Side-chain preferences of a minibinder against Smar_0527

The site on UPF0235 protein Smar_0527, from Thermoprotei, poses a mixed chemical problem: a binder has to accommodate basic side chains, an acidic strand residue, exposed backbone and nonpolar patches together. Mutations were tried on a 79-residue minibinder, each round being made from and compared with the running best. All structures and binding effects described here came from calculation rather than experiment.

Target sequence: MSENNEVINKILKILQESKDGVIIPIYVKPNSDRDALVLEGDELVFYTTEIPEKGRANAALIRFLSKKVGLPHSKIDIIYGARTRSKKILVRDIDTEKLAEKLTEIISSQ

Starting binder: SEDEYDRFYREQGLKIRDKLRKKIKEDEKYKDKDLDEMPSSEVKKIILEVAEKNMSKEQVELIKEIIKNNLYVYLVYDY

Round 1 introduced Asp6Trp/Ser40Tyr/Tyr74Gln. Binder Asp6 had formed a salt bridge with target Arg63, Ser40 had hydrogen-bonded to target Asp77 and the Ile79 backbone, and Tyr74 had rested against target Gly55, Arg56 and Ala59. The variant was predicted to bind much worse and could not be placed reliably. Crowding at position 40 was one possible cause among several.

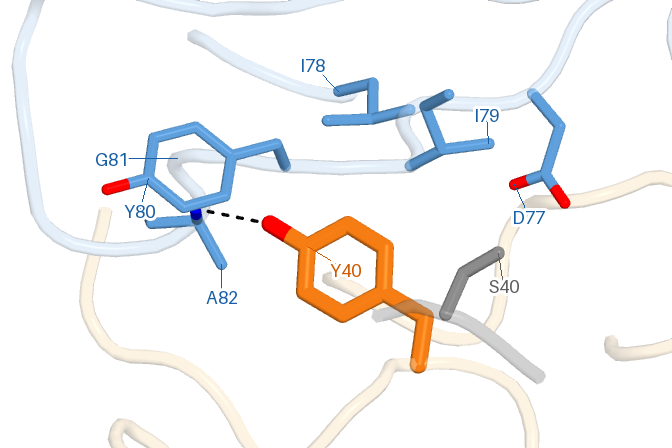
Ser40Tyr near target Asp77, Ile79 and Tyr80, with the old side chain gray, the new one orange and target residues blue. In every panel, a dashed line is a polar contact in that particular model; the discussion ignores those that don't recur across predictions.

Round 2 tried Asp34Pro/Lys44Asp/Tyr74Phe. Binder Asp34 had grazed target Arg83, Lys44 had paired with target Asp77, and Tyr74 had covered Gly55, Arg56 and Ala59. The set was computed to be strongly unfavorable, with no dependable complex. An aspartate facing Asp77 would plausibly repel it, although that mutation was not isolated.

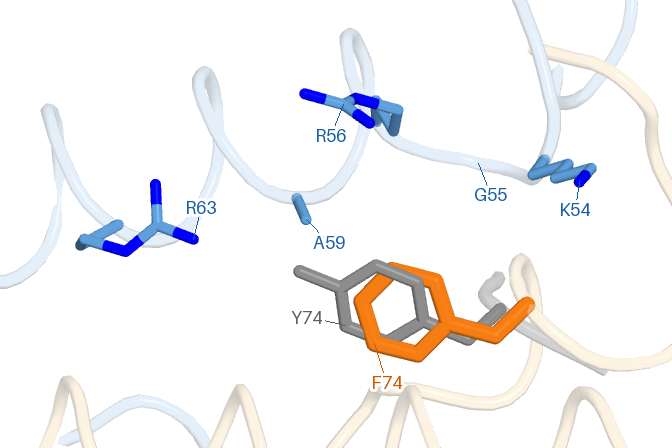
Tyr74Phe near target Gly55, Arg56 and Ala59.

Round 3 made Tyr79Phe alone. The binder's terminal tyrosine had sat among target Pro30, Pro52, Ala57, Arg83, Thr84, Arg85 and Lys87, hydrogen-bonding to Arg85. The mutation was predicted to boost binding greatly and was carried forward. Phe79 kept most of these neighbors, reached Val28 and Asn58, and formed backbone hydrogen bonds with Ala57 and Asn58. Without its hydroxyl, the ring probably fitted better into a pocket lined by nonpolar residues and the carbon stems of basic ones.

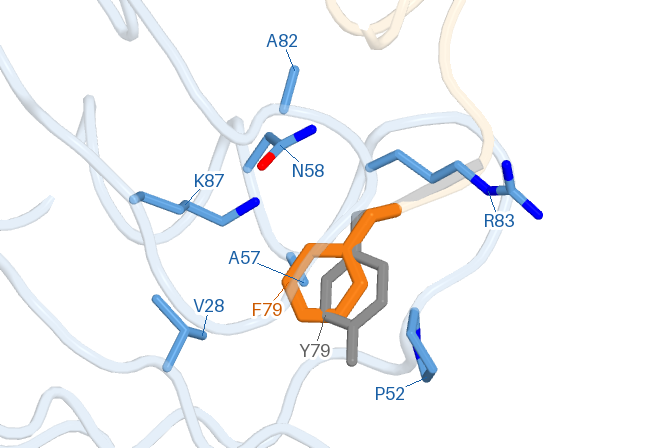
Tyr79Phe among target Val28, Pro52, Ala57, Asn58 and Lys87.

In round 4, Leu14Tyr/Met55Phe replaced a leucine lying against target Lys54 and a methionine with no lasting target contact. The pair was predicted to be advantageous and joined the running best. Tyr14 still lay against Lys54 and added a hydrogen bond to its backbone, while Phe55 stayed off the interface. The new bond was the likelier explanation, but an internal effect of Phe55 remained possible.

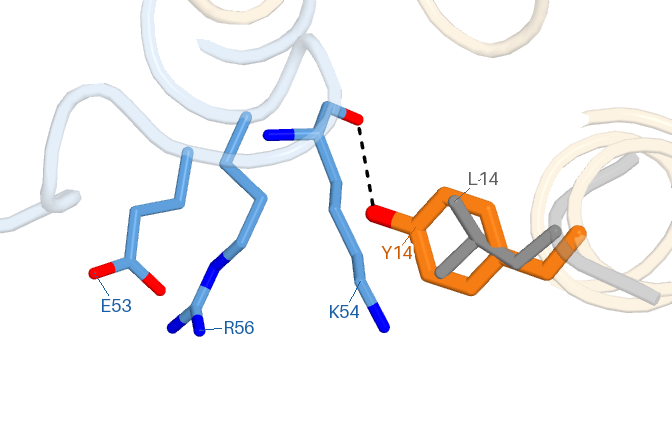
Leu14Tyr beside target Glu53, Lys54 and Arg56.

Round 5 combined Asp36Trp/Ser40Trp/Phe79His. Binder Asp36 had formed a salt bridge with target Arg83, Ser40 had bonded to Asp77 and Ile79, and Phe79 had filled the pocket. The combination was predicted to be severely damaging, leaving the binding mode uncertain. Either bulk at position 40 or a polar ring in the pocket could have contributed.

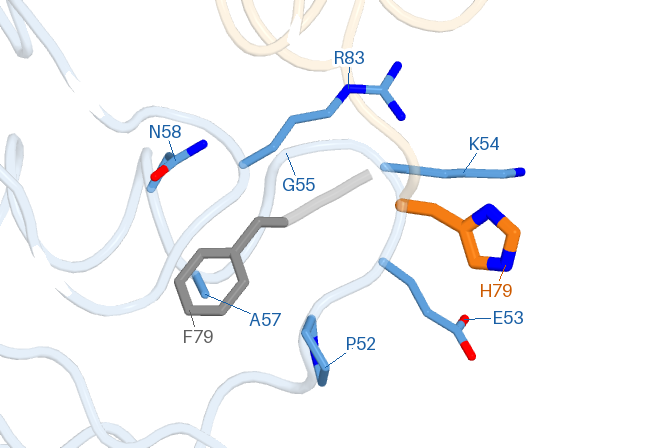
Phe79His overlaid on the earlier design's pose, near target Pro52, Ala57, Asn58 and Arg83.

Round 6 tested Asp36Gly/Glu37Lys/Asn69Gln. Binder Asp36 had paired with target Arg83, whereas Glu37 had only brushed target Tyr80, and Asn69 target His73 and Ser74. This variant was predicted to bind much better and became the running best. None of the new residues made substantial contact, but binder Asp34 took over the Arg83 salt bridge. Glycine may have let the loop rearrange, though the contacts did not account for so large a gain.

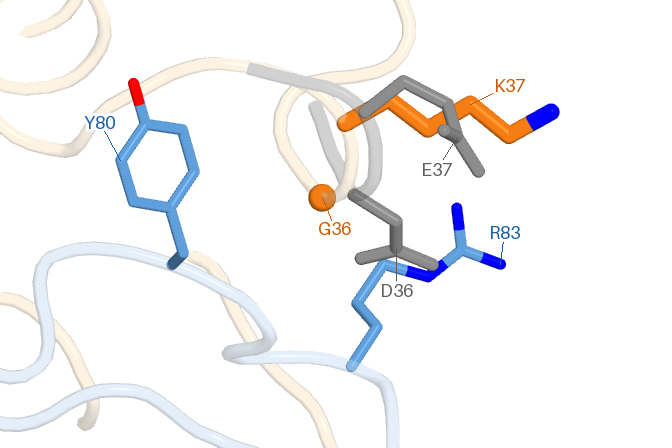
Asp36Gly/Glu37Lys near target Tyr80 and Arg83.

Round 7 applied Lys68Ile/Leu71Tyr to binder residues that had lightly touched target Ser74 and His73, respectively. The pair was computed to be unfavorable. Ile68 stayed peripheral and Tyr71 settled against His73, while binder Glu2 lost its hydrogen bonds to His73 and its contact with Pro72. The new ring may have displaced a more useful polar partner.

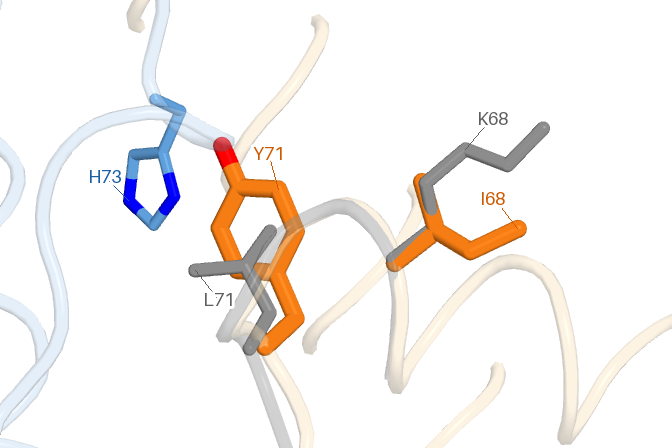
Lys68Ile/Leu71Tyr near target His73.

Round 8 made Asn70Asp. Binder Asn70 had hydrogen-bonded to the backbone of target His73, Ser74 and Ile76 and nestled against Ile76 and Asp77. The mutation was predicted to diminish binding sharply, and no credible arrangement emerged. Aspartate has a similar shape but lacks the amide's hydrogen-bond donor, and its charge would probably be unwelcome near backbone carbonyls and Asp77.

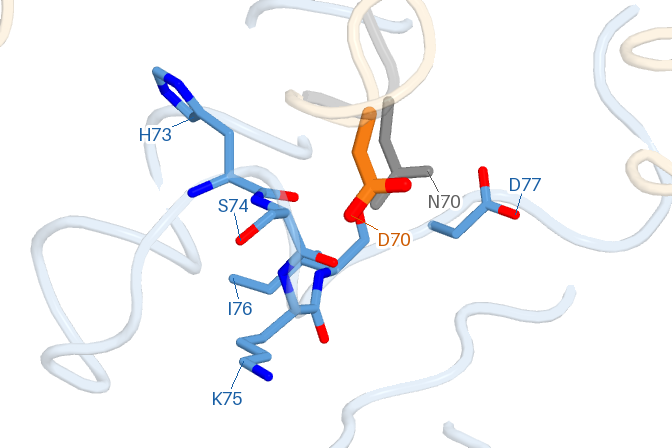
Asn70Asp overlaid on the earlier design's pose, beside target His73, Ser74, Ile76 and Asp77.

Round 9 introduced Lys68Tyr/Gln69Asn/Phe79Val. Binder Lys68 had skimmed target Ser74, Gln69 had skimmed His73 and Ser74, and Phe79 had occupied the pocket. The set was predicted to be harmful. Tyr68 gained contact with Ser74 and Asn69 remained marginal, but Val79 retained only Arg83 and bonded to the Gly55 backbone instead. Valine was probably too small for the pocket, and binder Glu2 also lost part of its hold.

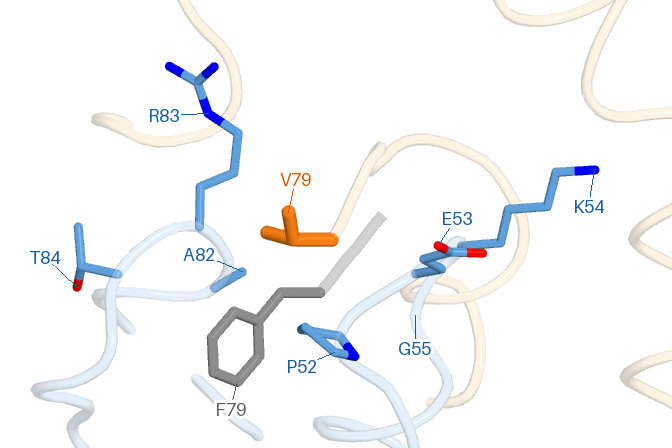
Phe79Val near target Pro52, Gly55 and Arg83.

Round 10 tried Glu2Trp/Tyr14Asn/Leu71Phe. Binder Glu2 had engaged target Pro72 and His73, Tyr14 had held Lys54, and Leu71 had been at the edge of His73. The variant was predicted to bind far worse. Trp2 lay against target Lys67 and His73, Phe71 also met His73, and Asn14 scarcely reached Lys54. The added aromatic contact apparently did not replace the hydrogen bonds lost at positions 2 and 14.

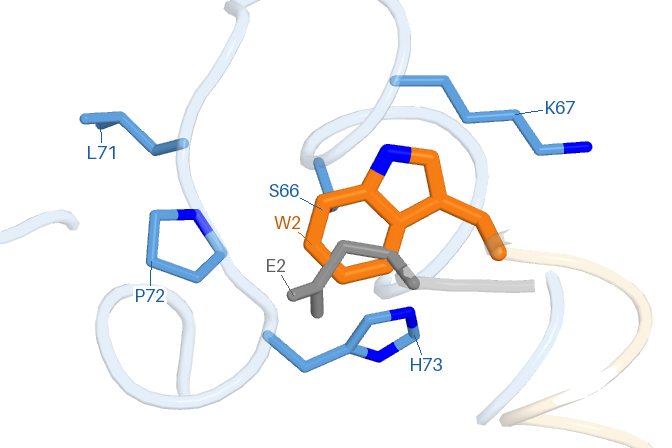
Glu2Trp near target Lys67, Pro72 and His73.

In round 11, Met38Ser/Asn70Leu replaced a methionine in faint contact with target Ile79 and the asparagine bonded to the target backbone. The pair was computed to be highly unfavorable and gave no trustworthy complex. A leucine side chain cannot form hydrogen bonds, which made position 70 the likelier cause.

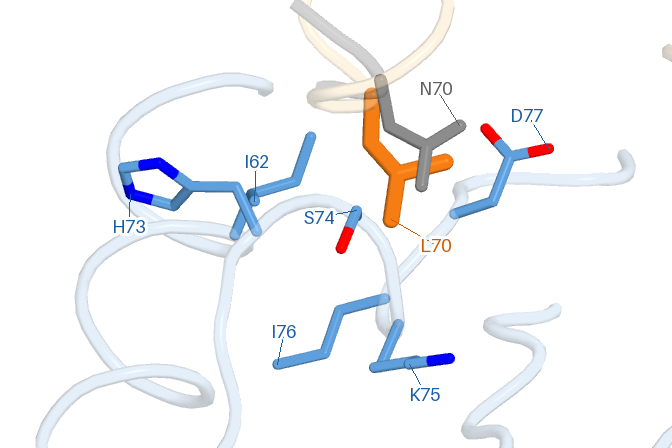
Asn70Leu overlaid on the earlier design's pose, beside target His73, Ser74, Ile76 and Asp77.

Round 12 made Lys44Arg at the binder's salt bridge with target Asp77. It was predicted to diminish binding. Arg44 preserved the bridge and binder Asn70 gained contact with Ser74, so the contacts did not explain the decline.

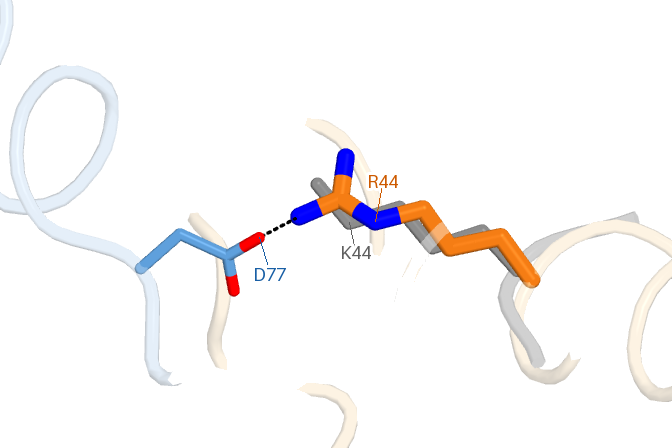
Lys44Arg facing target Asp77.

Round 13 tested Tyr72Trp. Binder Tyr72 had lain against target Asp77 and hydrogen-bonded to both it and the Ile78 backbone. The exchange was predicted to be very damaging. Trp72 kept a hydrogen bond to Asp77 but lost the close packing and the Ile78 bond, suggesting that the indole could not reproduce the geometry of the phenol.

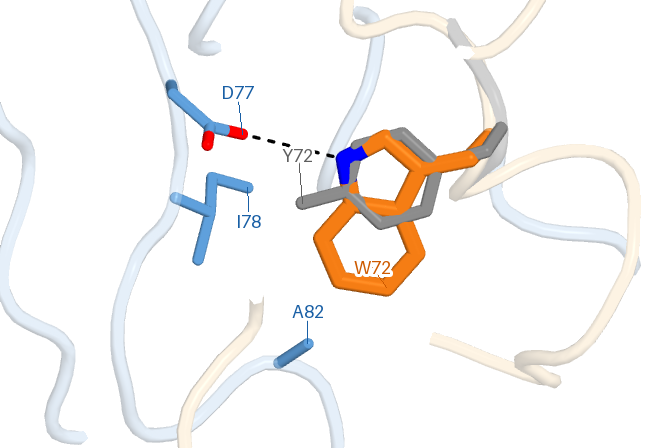
Tyr72Trp beside target Asp77 and Ile78.

Round 14 combined Arg17Leu/Leu71Ala/Val73Tyr. Binder Arg17 had leaned on target Lys54, Leu71 had grazed His73, and Val73 had fitted against target Asn58, Ala59 and Ile62. The variant was predicted to bind much worse, with its placement unresolved. Tyrosine may have been too large against that target helix, though the other mutations could share responsibility.

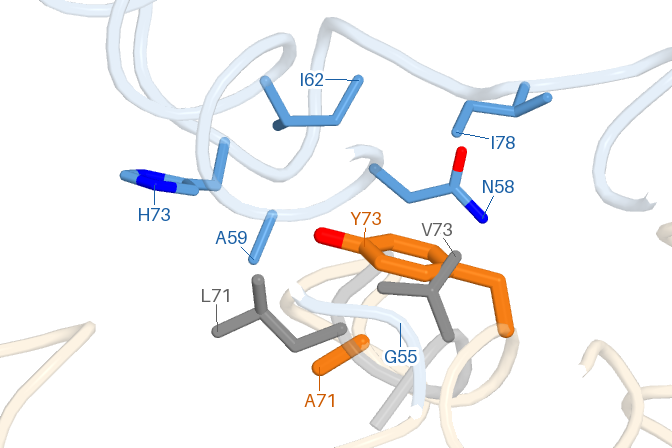
Leu71Ala/Val73Tyr near target Asn58, Ala59, Ile62 and His73.

Round 15 introduced Asp3Glu/Asn70Thr. Binder Asp3 had only brushed target Arg63, while Asn70 had bonded to the backbone of His73, Ser74 and Ile76. The pair was predicted to be very harmful. Glu3 made no lasting contact, Thr70 kept the His73 and Ile76 bonds but not that to Ser74, and binder Glu2 loosened. Threonine seemed only a partial substitute for the amide.

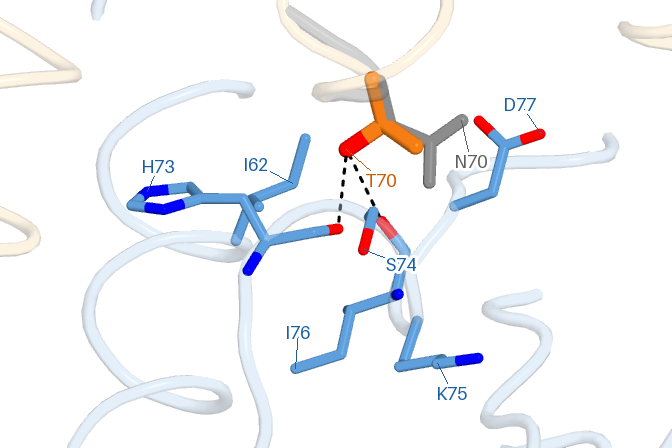
Asn70Thr beside target His73, Ser74, Ile76 and Asp77.

Round 16 applied Tyr14Leu/Lys68Tyr. Binder Tyr14 had contacted target Lys54 and bonded to its backbone, and Lys68 had skimmed Ser74. The result was computed to be strongly unfavorable. Leu14 still touched Lys54 without the hydrogen bond, and Tyr68 rested on Ser74. This agreed with a preference for tyrosine at position 14, although neither mutation was isolated.

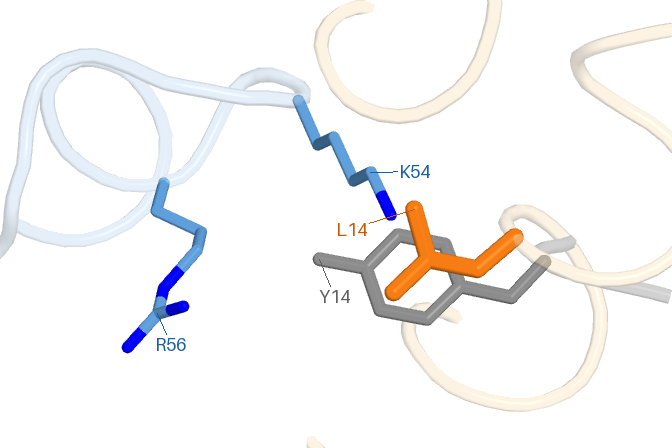
Tyr14Leu beside target Lys54 and Arg56.

Round 17 made Phe79Tyr, returning a hydroxyl to the binder ring seated among target Val28, Pro30, Pro52, Ala57 and their neighbors. It was predicted to diminish binding greatly. Tyr79 formed backbone hydrogen bonds with Arg56, Ala57 and Asn58 but packed only against Pro52 and Arg83. As in round 3, the pocket appeared to suit the unsubstituted ring better.

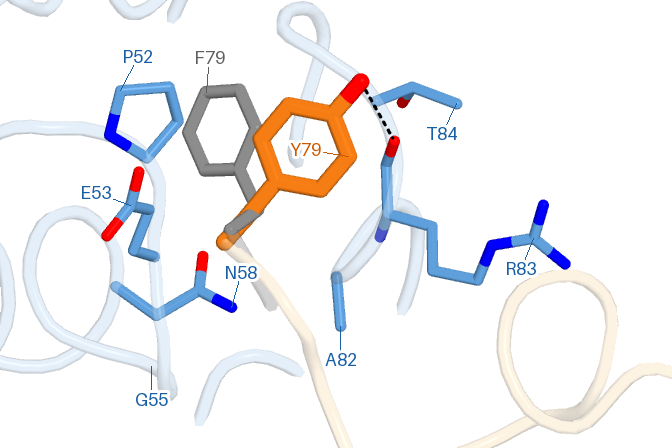
Phe79Tyr near target Pro52, Asn58 and Arg83.

Round 18 tried Lys44Tyr/Asn70Asp/Tyr74Arg. Binder Lys44 had paired with target Asp77, Asn70 had held the target backbone, and Tyr74 had covered Gly55 and Ala59. The variant was predicted to bind far worse and had no reliable placement. Asn70Asp had done the same alone, so little could be inferred about the other mutations.

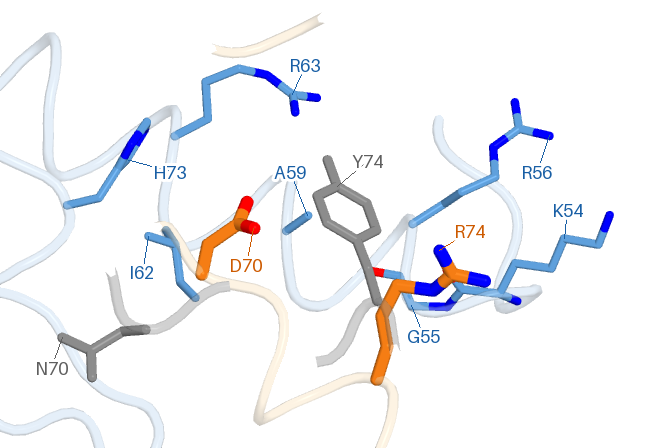
Asn70Asp/Tyr74Arg overlaid on the earlier design's pose, near target Gly55, Ala59, Arg63 and His73.

The best design overall was that of round 6, carrying Leu14Tyr/Asp36Gly/Glu37Lys/Met55Phe/Asn69Gln/Tyr79Phe. It was predicted to bind much better than the start, and its interface was modelled with confidence.

Final binder: SEDEYDRFYREQGYKIRDKLRKKIKEDEKYKDKDLGKMPSSEVKKIILEVAEKNFSKEQVELIKEIIKQNLYVYLVYDF

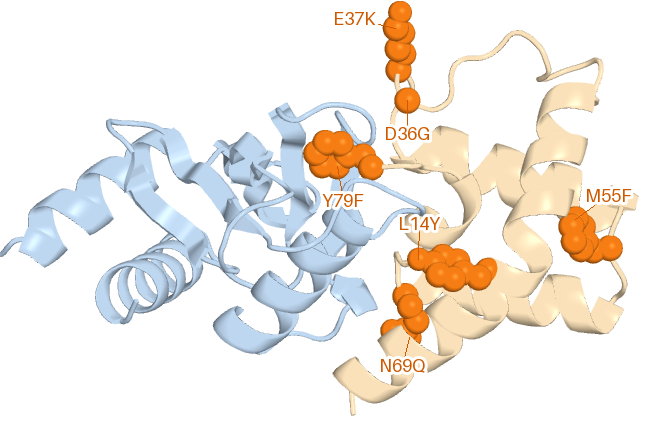
The whole final complex, with the target pale blue, the binder pale orange and side chains that differ from the start as orange spheres.

Single mutations gave the clearest picture of what this target wants. The predictions favored phenylalanine at binder position 79 for the pocket around target Val28, Pro30 and Pro52, and a neutral asparagine at 70 for the backbone of target His73, Ser74 and Ile76. They also favored tyrosine at 72 and lysine at 44 around target Asp77. Less directly, they supported binder Tyr14 against target Lys54, Glu2 at target His73, small Ser40 along the strand, Val73 and Tyr74 against the helix bearing Ala59, and the Gly36/Lys37/Gln69 combination, with Asp34 meeting target Arg83. They argued against a hydroxyl or a small side chain at 79, an acid at 70, and larger look-alikes at 44 and 72. Designs that added aromatic contact at positions 2, 68 or 71 were all predicted to bind worse, although those mutations were never tested alone.